# Fitting a nanobody loop to a strand and helix of PqqD

How do you grip a surface that is part greasy and part polar? This site sets a strand, with backbone groups available for hydrogen bonding, beside a helix that mixes leucine and tyrosine with charged side chains. A binder has to pay for any water it displaces from the polar groups while fitting closely over the rest.

Our target was coenzyme PQQ synthesis protein D (PqqD) from Beggiatoa: MTYPNYPKQIAVLSQQIDQEVVLHDPRTGKVYMLNPTASLIWSLCDGAHSTMDIVDTLQAQFRQTPDSLLITVEKTIAELTEYGLIQSAI

We started from this nanobody: EVQLVESGGGLVQPGGSLRLSCAASGRTSGISAMGWFRQAPGKGRELVASIDSSDGSTYYPDSVEGRFTISRDNAKRMVYLQMNSLRAEDTAVYYCAAKTDGLFISVWGYWGQGTQVTVSS

Co-folded model of the target and the binder:
């Protein structure tokens, strides 16, 4: 699975509920619930952070090793990309 | 893929009750929860009830808690929403939805066409 080097959110309606984010995609009508980890990663998908930049930013909040956190970040972005929530690289 | 069809909407006076039904057909494996959303004109979709597929636990937001009850009949593949003590602000299109879980993201990705509920005198 491939994804952008600098992932960037699409335009969606978002709502913070505790440590989770609810996304309403107006294009499809679908509603997504991001767990606390995905919510933090989503907040950094602004087109200006690489996956390593995201890892570096979040490292203090996670007990995982940097390599393990990178895998978590990559898998999360892959899920977001699969659902069409990340802008295409082109 | 699961298909969802709502019924039971209509016009009701304030203080009244309605029971909405959702018939599920097709493949239901992998569905982690069933729920009811509503959408008033000019507003987004709001979750008003959900029921966990595995343990049957329920969730309601404060705006409807104590007035709305979600239930299910697995043998009939039905999910119900009992709505009591209805208010004008409950007026909306009500949608049945089904949720699936990924590792990090859960998706309400299956929706019925909706049923109109109108609460007015």
């Amino acid at each position: 699975m491939t994804y952008p080097n600098y992932p960037k959110q699409i335009a969606v309606l978002s709502q913070q509920i505790d440590q989770e984010v609810v996304l309403h995609d107006p294009r499809t009508g679908k509603v997504y619930m991001l767990n606390p980890t995905a919510s933090l990663i989503w907040s950094l998908c602004d087109g200006a952070h690489s996956t390593m930049d995201i890892v570096d930013t979040l490292q203090a909040q996670f007990r995982q090793t940097p390599d393990s956190l990178l895998i978590t970040v990559e898998k999360t972005i892959a899920e977001l990309t699969e659902y069409g929530l990340i802008q295409s690289a082109i | 893929e699961v298909q969802l069809v709502e019924s039971g909407g209509g016009l009701v006076q304030p203080g009244g009750s309605l029971r909405l039904s959702c018939a599920a057909s097709g493949r239901t494996s992998g569905i982690s929860a069933m729920g009811w959303f509503r959408q008033a004109p000019g507003k987004g979709r709001e979750l008003v009830a959900s029921i966990d597929s595995s343990d049957g636990s329920t969730y309601y937001p404060d705006s409807v808690e104590g007035r709305f009850t979600i239930s299910r009949d697995n043998a009939k593949r039905m999910v119900y929403l009992q709505m009591n003590s209805l208010r004008a602000e409950d007026t909306a299109v009500y949608y049945c939805a089904a949720k699936t879980d990924g590792l990090f993201i859960s998706v309400w990705g299956y929706w019925g066409q909706g049923t109109q509920v109108t609460v007015s005198s």

Residues are numbered sequentially along each chain, without an antibody numbering scheme. Every structure and binding outcome here was computed rather than measured.

In the starting model, the binder's CDR3 loop ran along the target's strand. Binder F104, S106 and W108 paired backbone to backbone with target N35, M33 and V31, while F104, I105 and V107 reached the helix spanning T72 to Y83. A script chose the replacements, each time editing the best design so far.

## CDR3 along the strand

In step 1, with S106->Y and W108->F engineered into the binder, the target was predicted to find it an essentially unchanged partner. Both positions kept their backbone bonds. F108 covered target V31 and M33 as tryptophan had, and Y106 added packing on M33, but binder F104 lost touch with target K75 and E79. Gains and losses may have cancelled, and we kept the starting design.

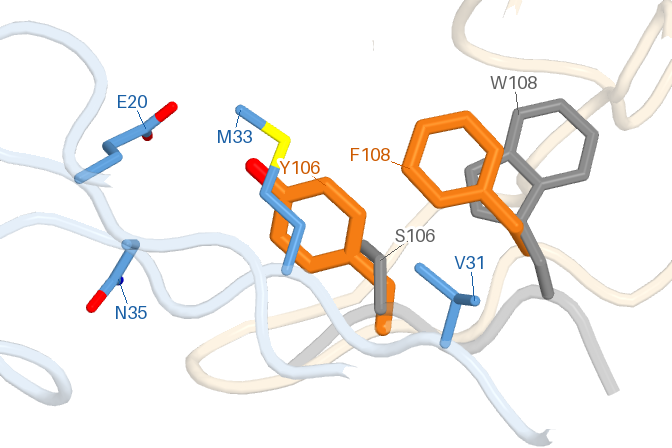
S106->Y and W108->F beside target V31, M33 and N35, with old side chains gray, new ones orange and target residues blue. These views use one predicted model apiece and draw its polar contacts as dashes; a bond that most other predictions lack is treated as absent in the text.

Step 2's replacements, F104->M and I105->W, severely compromised predicted affinity. F104 had lain along the target's helix, and I105 had sat among target Y32, L34, L80 and Y83. Now no reliable pose emerged. Tryptophan may have been too bulky for that hollow, though the lost phenyl ring could also have mattered.

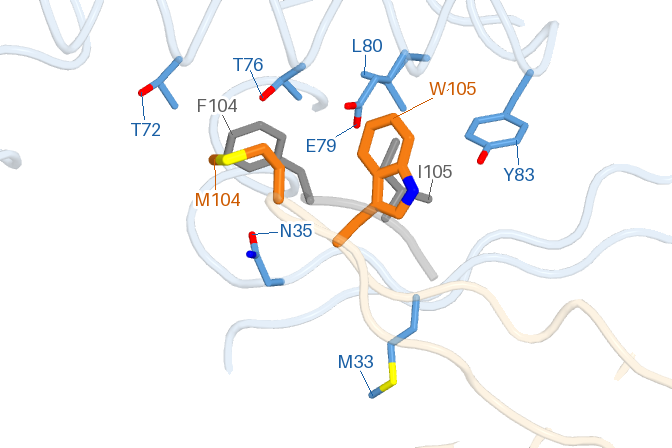
F104->M and I105->W with target N35, T76, E79, L80 and Y83.

My note on step 3 was that G102->R with S106->V made the modelled binding far worse. G102 had only grazed target E79, and S106 had paired with the backbone of target M33. Arginine near glutamate sounds attractive, but the complex could not be placed with confidence, so the cause stayed unclear.

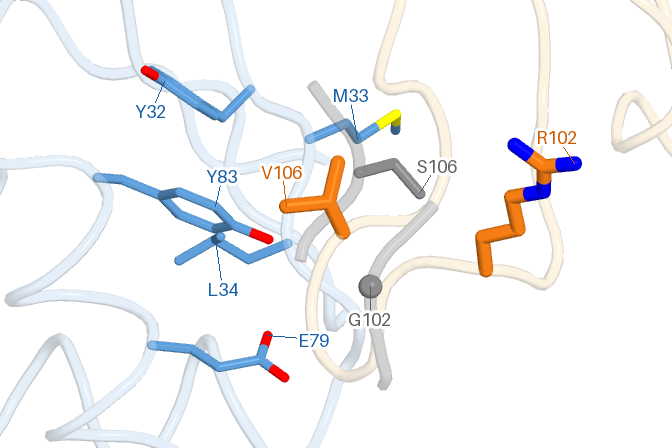
G102->R and S106->V with target M33 and E79.

Step 4 modified the binder through W108->L, and its predicted affinity fell. Leucine kept its hold on target V31 but traded M33 for Y32. Elsewhere, binder L47 gained packing on target I17, while F104 lost its backbone bond to target E79. The loop may have settled less comfortably.

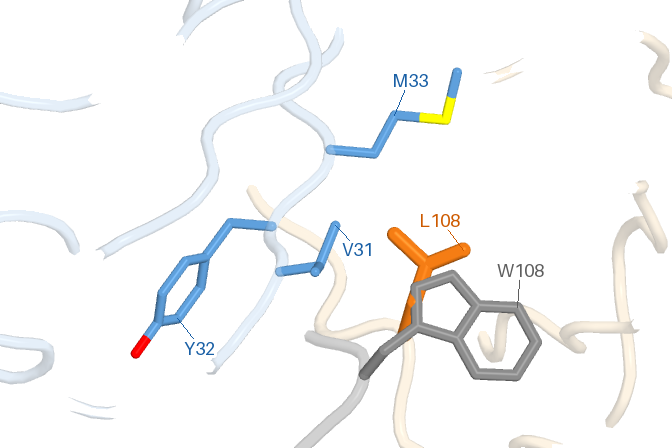
W108->L with target V31, Y32 and M33.

If I had to sum up the prediction for step 5, W108->I, in a word, it'd be better. Isoleucine kept the backbone bond and packing at target V31, although it gave up M33 and binder F104 let go of target K75. The contacts alone didn't explain the gain. Perhaps isoleucine's branching near the backbone, which favors strands, helped where leucine had not. We carried I108 forward.

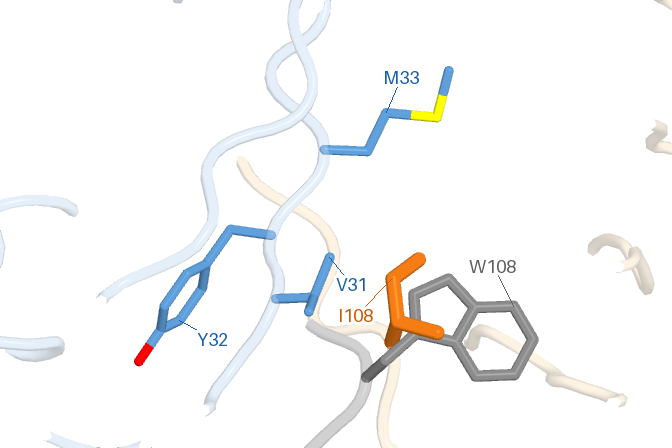
W108->I with target V31, Y32 and M33.

In step 6, the binder with L103->P and I108->Y was predicted to outbind the best design so far. Little changed at the interface: position 103 still brushed target N35 and E79, and Y108 held target V31 as isoleucine had. Proline may have stiffened the loop usefully, but neither replacement could take the credit alone. Both were kept.

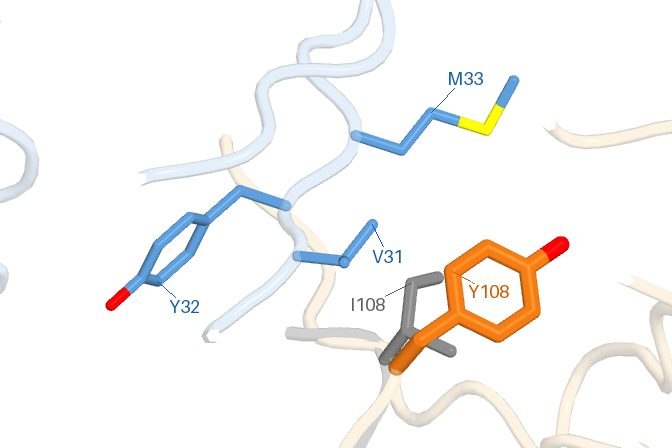
I108->Y with target V31, Y32 and M33.

## CDR2, the framework and the CDR3 contacts

Given Y59->T and Y108->K in step 7, the target was expected to find the binder a far looser partner. Y59, in CDR2, had rested on target I17, and Y108 on target V31. Without them, the model found no convincing arrangement. Swapping rings for a small polar group and a charge plausibly left both greasy patches poorly covered.

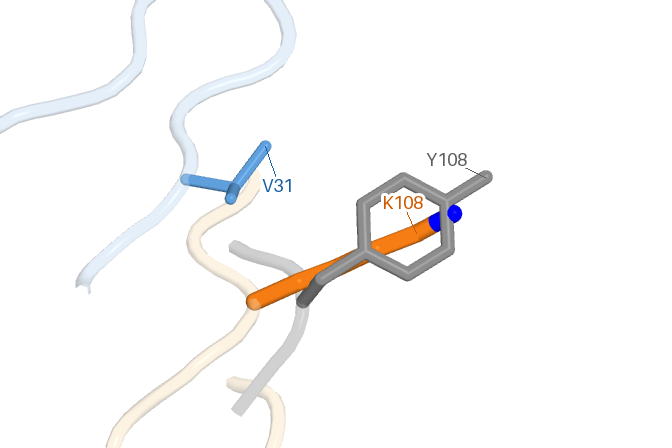
Y108->K with target V31.

The step 8 pair, F104->G and I105->L, sharply cut computed affinity. Glycine retained the backbone bonds to target N35 and E79 but had no side chain to lay on T72 and T76, and leucine no longer reached target L80. I took this to mean that backbone bonds needed the surrounding packing.

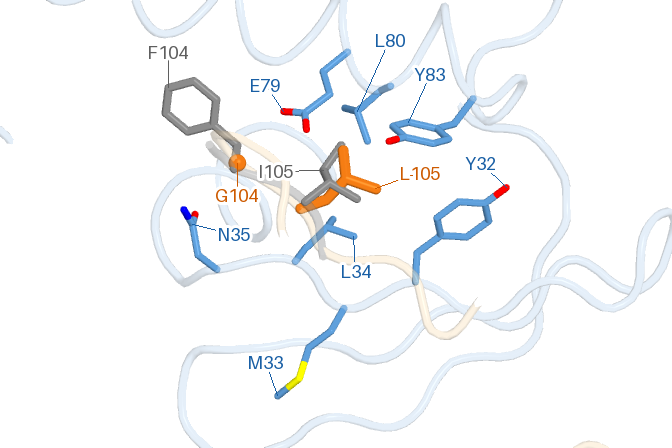
F104->G and I105->L with target N35, E79, L80 and Y83.

For step 9, my annotation read that Y59->H with S106->Y made predicted binding much worse. The smaller, more polar histidine scarcely reached target I17, while Y106 added packing on target M33 and N35. Since Y106 had been tolerated in step 1, suspicion fell on histidine, although the surrounding design had changed since then.

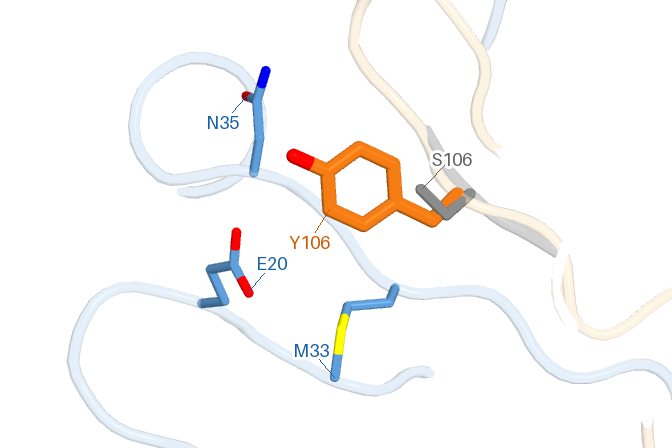
S106->Y with target E20, M33 and N35.

It was through Y108->W that step 10 altered the binder, and its modelled affinity fell steeply. Tryptophan made the same contacts with target V31, but other contacts shifted. Binder R45 switched its hydrogen bond from target H24 to G29, binder L47 lost its bond to target Q15, and Y59 left target I17. Despite small gains at binder 104 and 105, the larger ring seemed to have pushed the nanobody's body out of place.

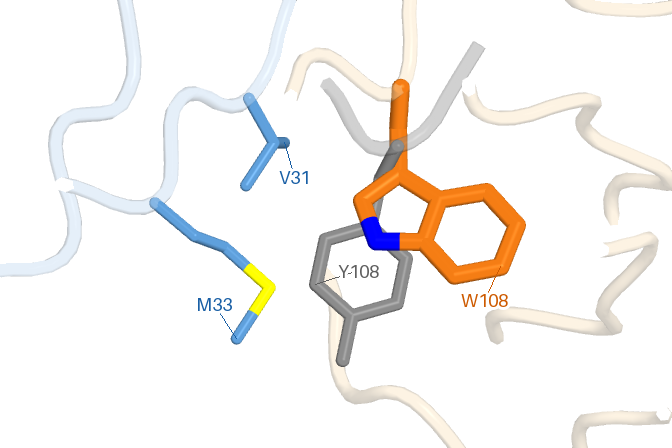
Y108->W with target V31 and M33.

Step 11 brought Y59->F and S106->T, and my short verdict on the prediction would be much worse. Phenylalanine still lay on target I17, and threonine added a hydrogen bond to the backbone of target M33. However, binder F104 lost its packing on target T76 and its bond to E79. A local gain may have disturbed the neighboring helix contact, though the missing tyrosine hydroxyl could not be ruled out.

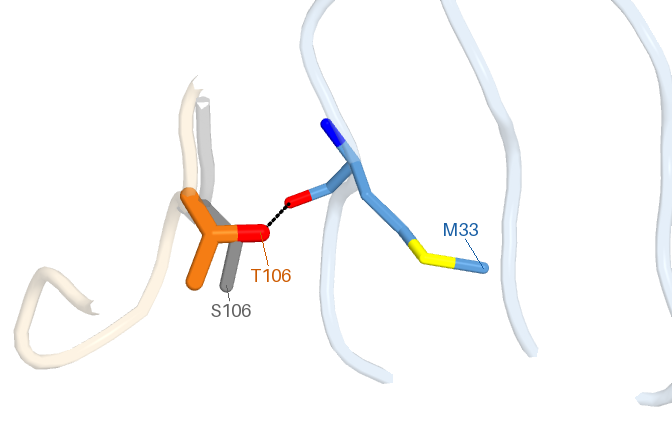
S106->T with target M33.

## The hollow between strand and helix

The step 12 binder, with D52->S and I105->V, outperformed the best design so far in predicted binding. Position 52, in CDR2, made no lasting target contact before or after. Valine kept all of isoleucine's packing on target Y32, L34, E79, L80 and Y83, and gained a backbone bond to E79. The shorter side chain may have let the loop sit closer, though removing aspartate's charge might also have helped. Both went forward.

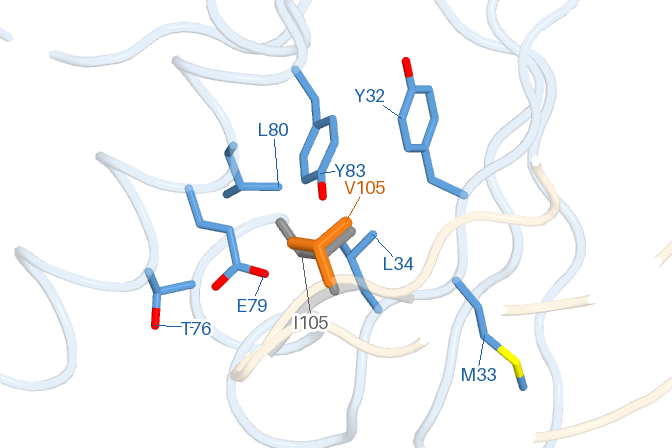
I105->V with target Y32, L34, E79, L80 and Y83.

With K99->R and G102->E built in at step 13, the target was predicted to find a looser partner. Arginine leaned on target M33 as lysine had, but E102 lost glycine's faint touch on target E79. Binder P103's packing and F104's backbone bond to E79 also disappeared, despite new packing by F104 there and by Y59 on target D18. Repulsion between the glutamates was a plausible cause.

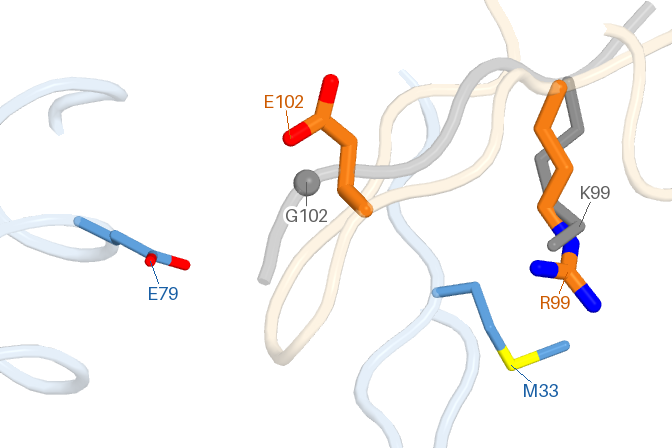
K99->R and G102->E with target M33 and E79.

Step 14's replacements, V105->M and V107->F, badly compromised expected affinity. Methionine lost target Y32 and the backbone bond to E79, while F107 touched the same Y32 and Y83 as valine. Binder K99, P103 and F104 also lost contacts with target M33, N35 and T37, respectively. The added bulk may have lifted the loop.

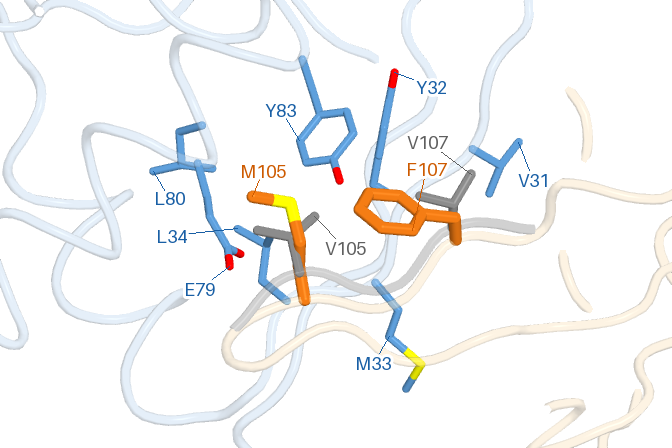
V105->M and V107->F with target Y32, L34, E79 and Y83.

## The loops and the helix face

I noted for step 15 that P103->Y with S106->F made the binder a worse predicted partner. Y103 kept the backbone bond to target N35 but lost proline's packing on E79, which binder F104 picked up. F106 added nothing to the backbone pairing with target M33. Neither ring found a surface to cover, and losing proline may have loosened the loop.

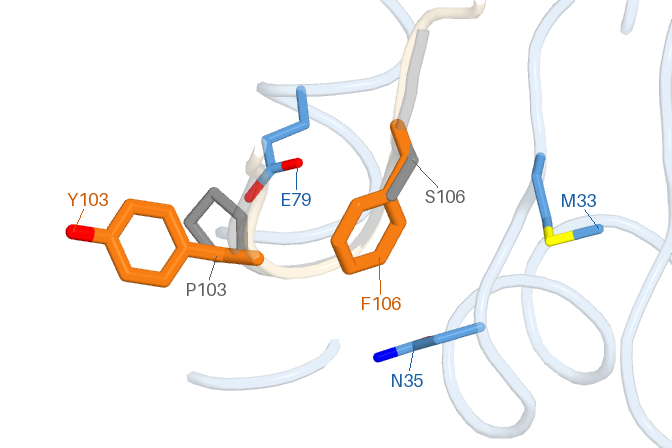
P103->Y and S106->F with target M33, N35 and E79.

Step 16 restored two starting residues through P103->L and V105->I, and computed affinity fell. Isoleucine matched valine's contacts, while leucine gave up the bond to target N35 and the packing on E79 for a backbone bond to E79. This supported proline and valine as a pair, without separating their contributions.

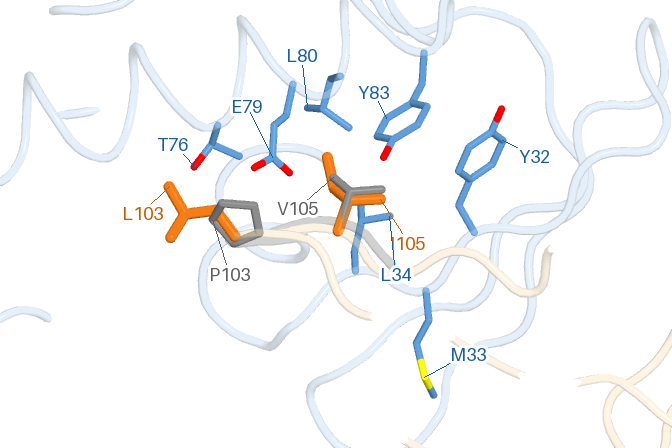
P103->L and V105->I with target Y32, L34, E79 and Y83.

In a word, the prediction for step 17, S29->F, was worse. This CDR1 position had no steady contact with the target in either form, and the only gain was binder F104 packing on target E79. The contacts offered no explanation.

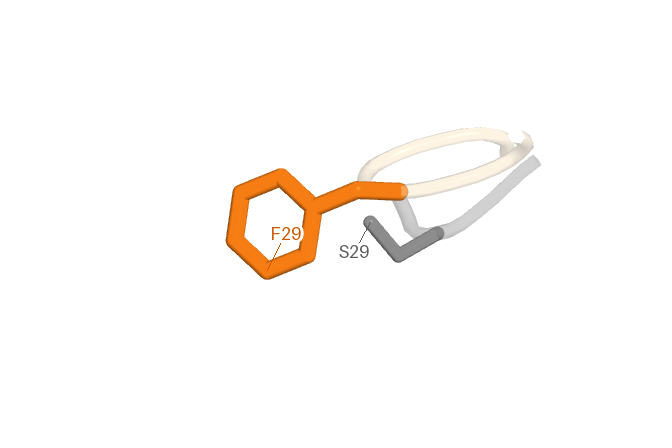
S29->F, with no target residue close enough to be drawn.

In step 18, the binder with F104->V and V107->Y was predicted to fall far short of the best design so far. V104 kept its backbone bonds and touched target A38, T76 and E79, but lost T37, T72 and K75. Y107 left target Y83 for K30 while retaining Y32. Binder K99 and P103 lost their holds on target M33 and N35. Both replacements plausibly weakened the grip on the helix.

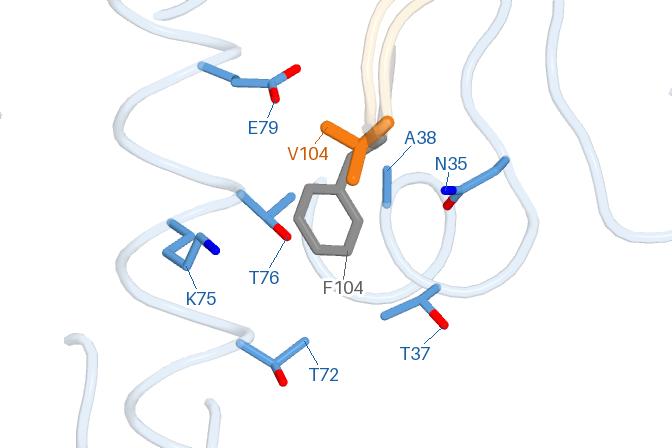
F104->V with target T37, A38, T72, K75, T76 and E79.

## What the target favored

The best design overall came from step 12. It differed from the start by D52->S, L103->P, I105->V and W108->Y, and was predicted to bind far better, with a confidently modelled interface.

Its sequence was: EVQLVESGGGLVQPGGSLRLSCAASGRTSGISAMGWFRQAPGKGRELVASISSSDGSTYYPDSVEGRFTISRDNAKRMVYLQMNSLRAEDTAVYYCAAKTDGPFVSVYGYWGQGTQVTVSS

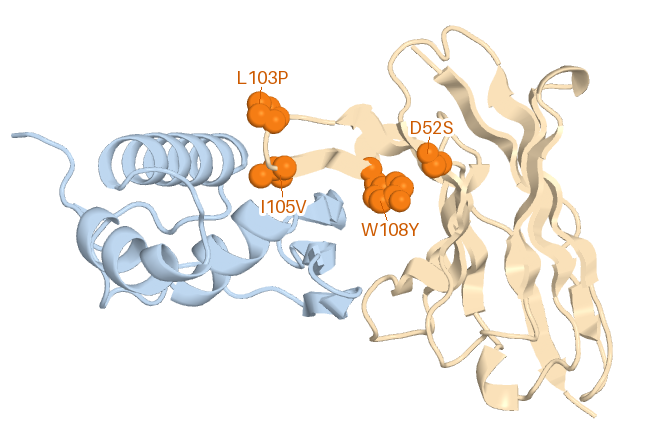
The whole final complex, with the target pale blue, the binder pale orange and the side chains that differ from the start as orange spheres.

The predictions favored a CDR3 whose backbone at 104, 106 and 108 paired with target N35, M33 and V31. Around that pairing, they favored phenylalanine at binder 104 across the helix, compact valine at 105 in the hollow by target L34 and L80, and valine at 107 against target Y32 and Y83. Proline suited binder 103, small serine sufficed at 106, and tyrosine at 59 covered target I17. Over target V31, tyrosine or isoleucine at 108 did better than tryptophan, while leucine did worse.

Much of the evidence came from paired replacements, so the cautions are tentative. The predictions argued against shrinking binder 104, adding bulk at 105 or 107, putting charge at 102 or 108, and giving up the tyrosine at 59. They favored side chains that fitted while leaving the loop's backbone bonds and the surrounding contacts in place.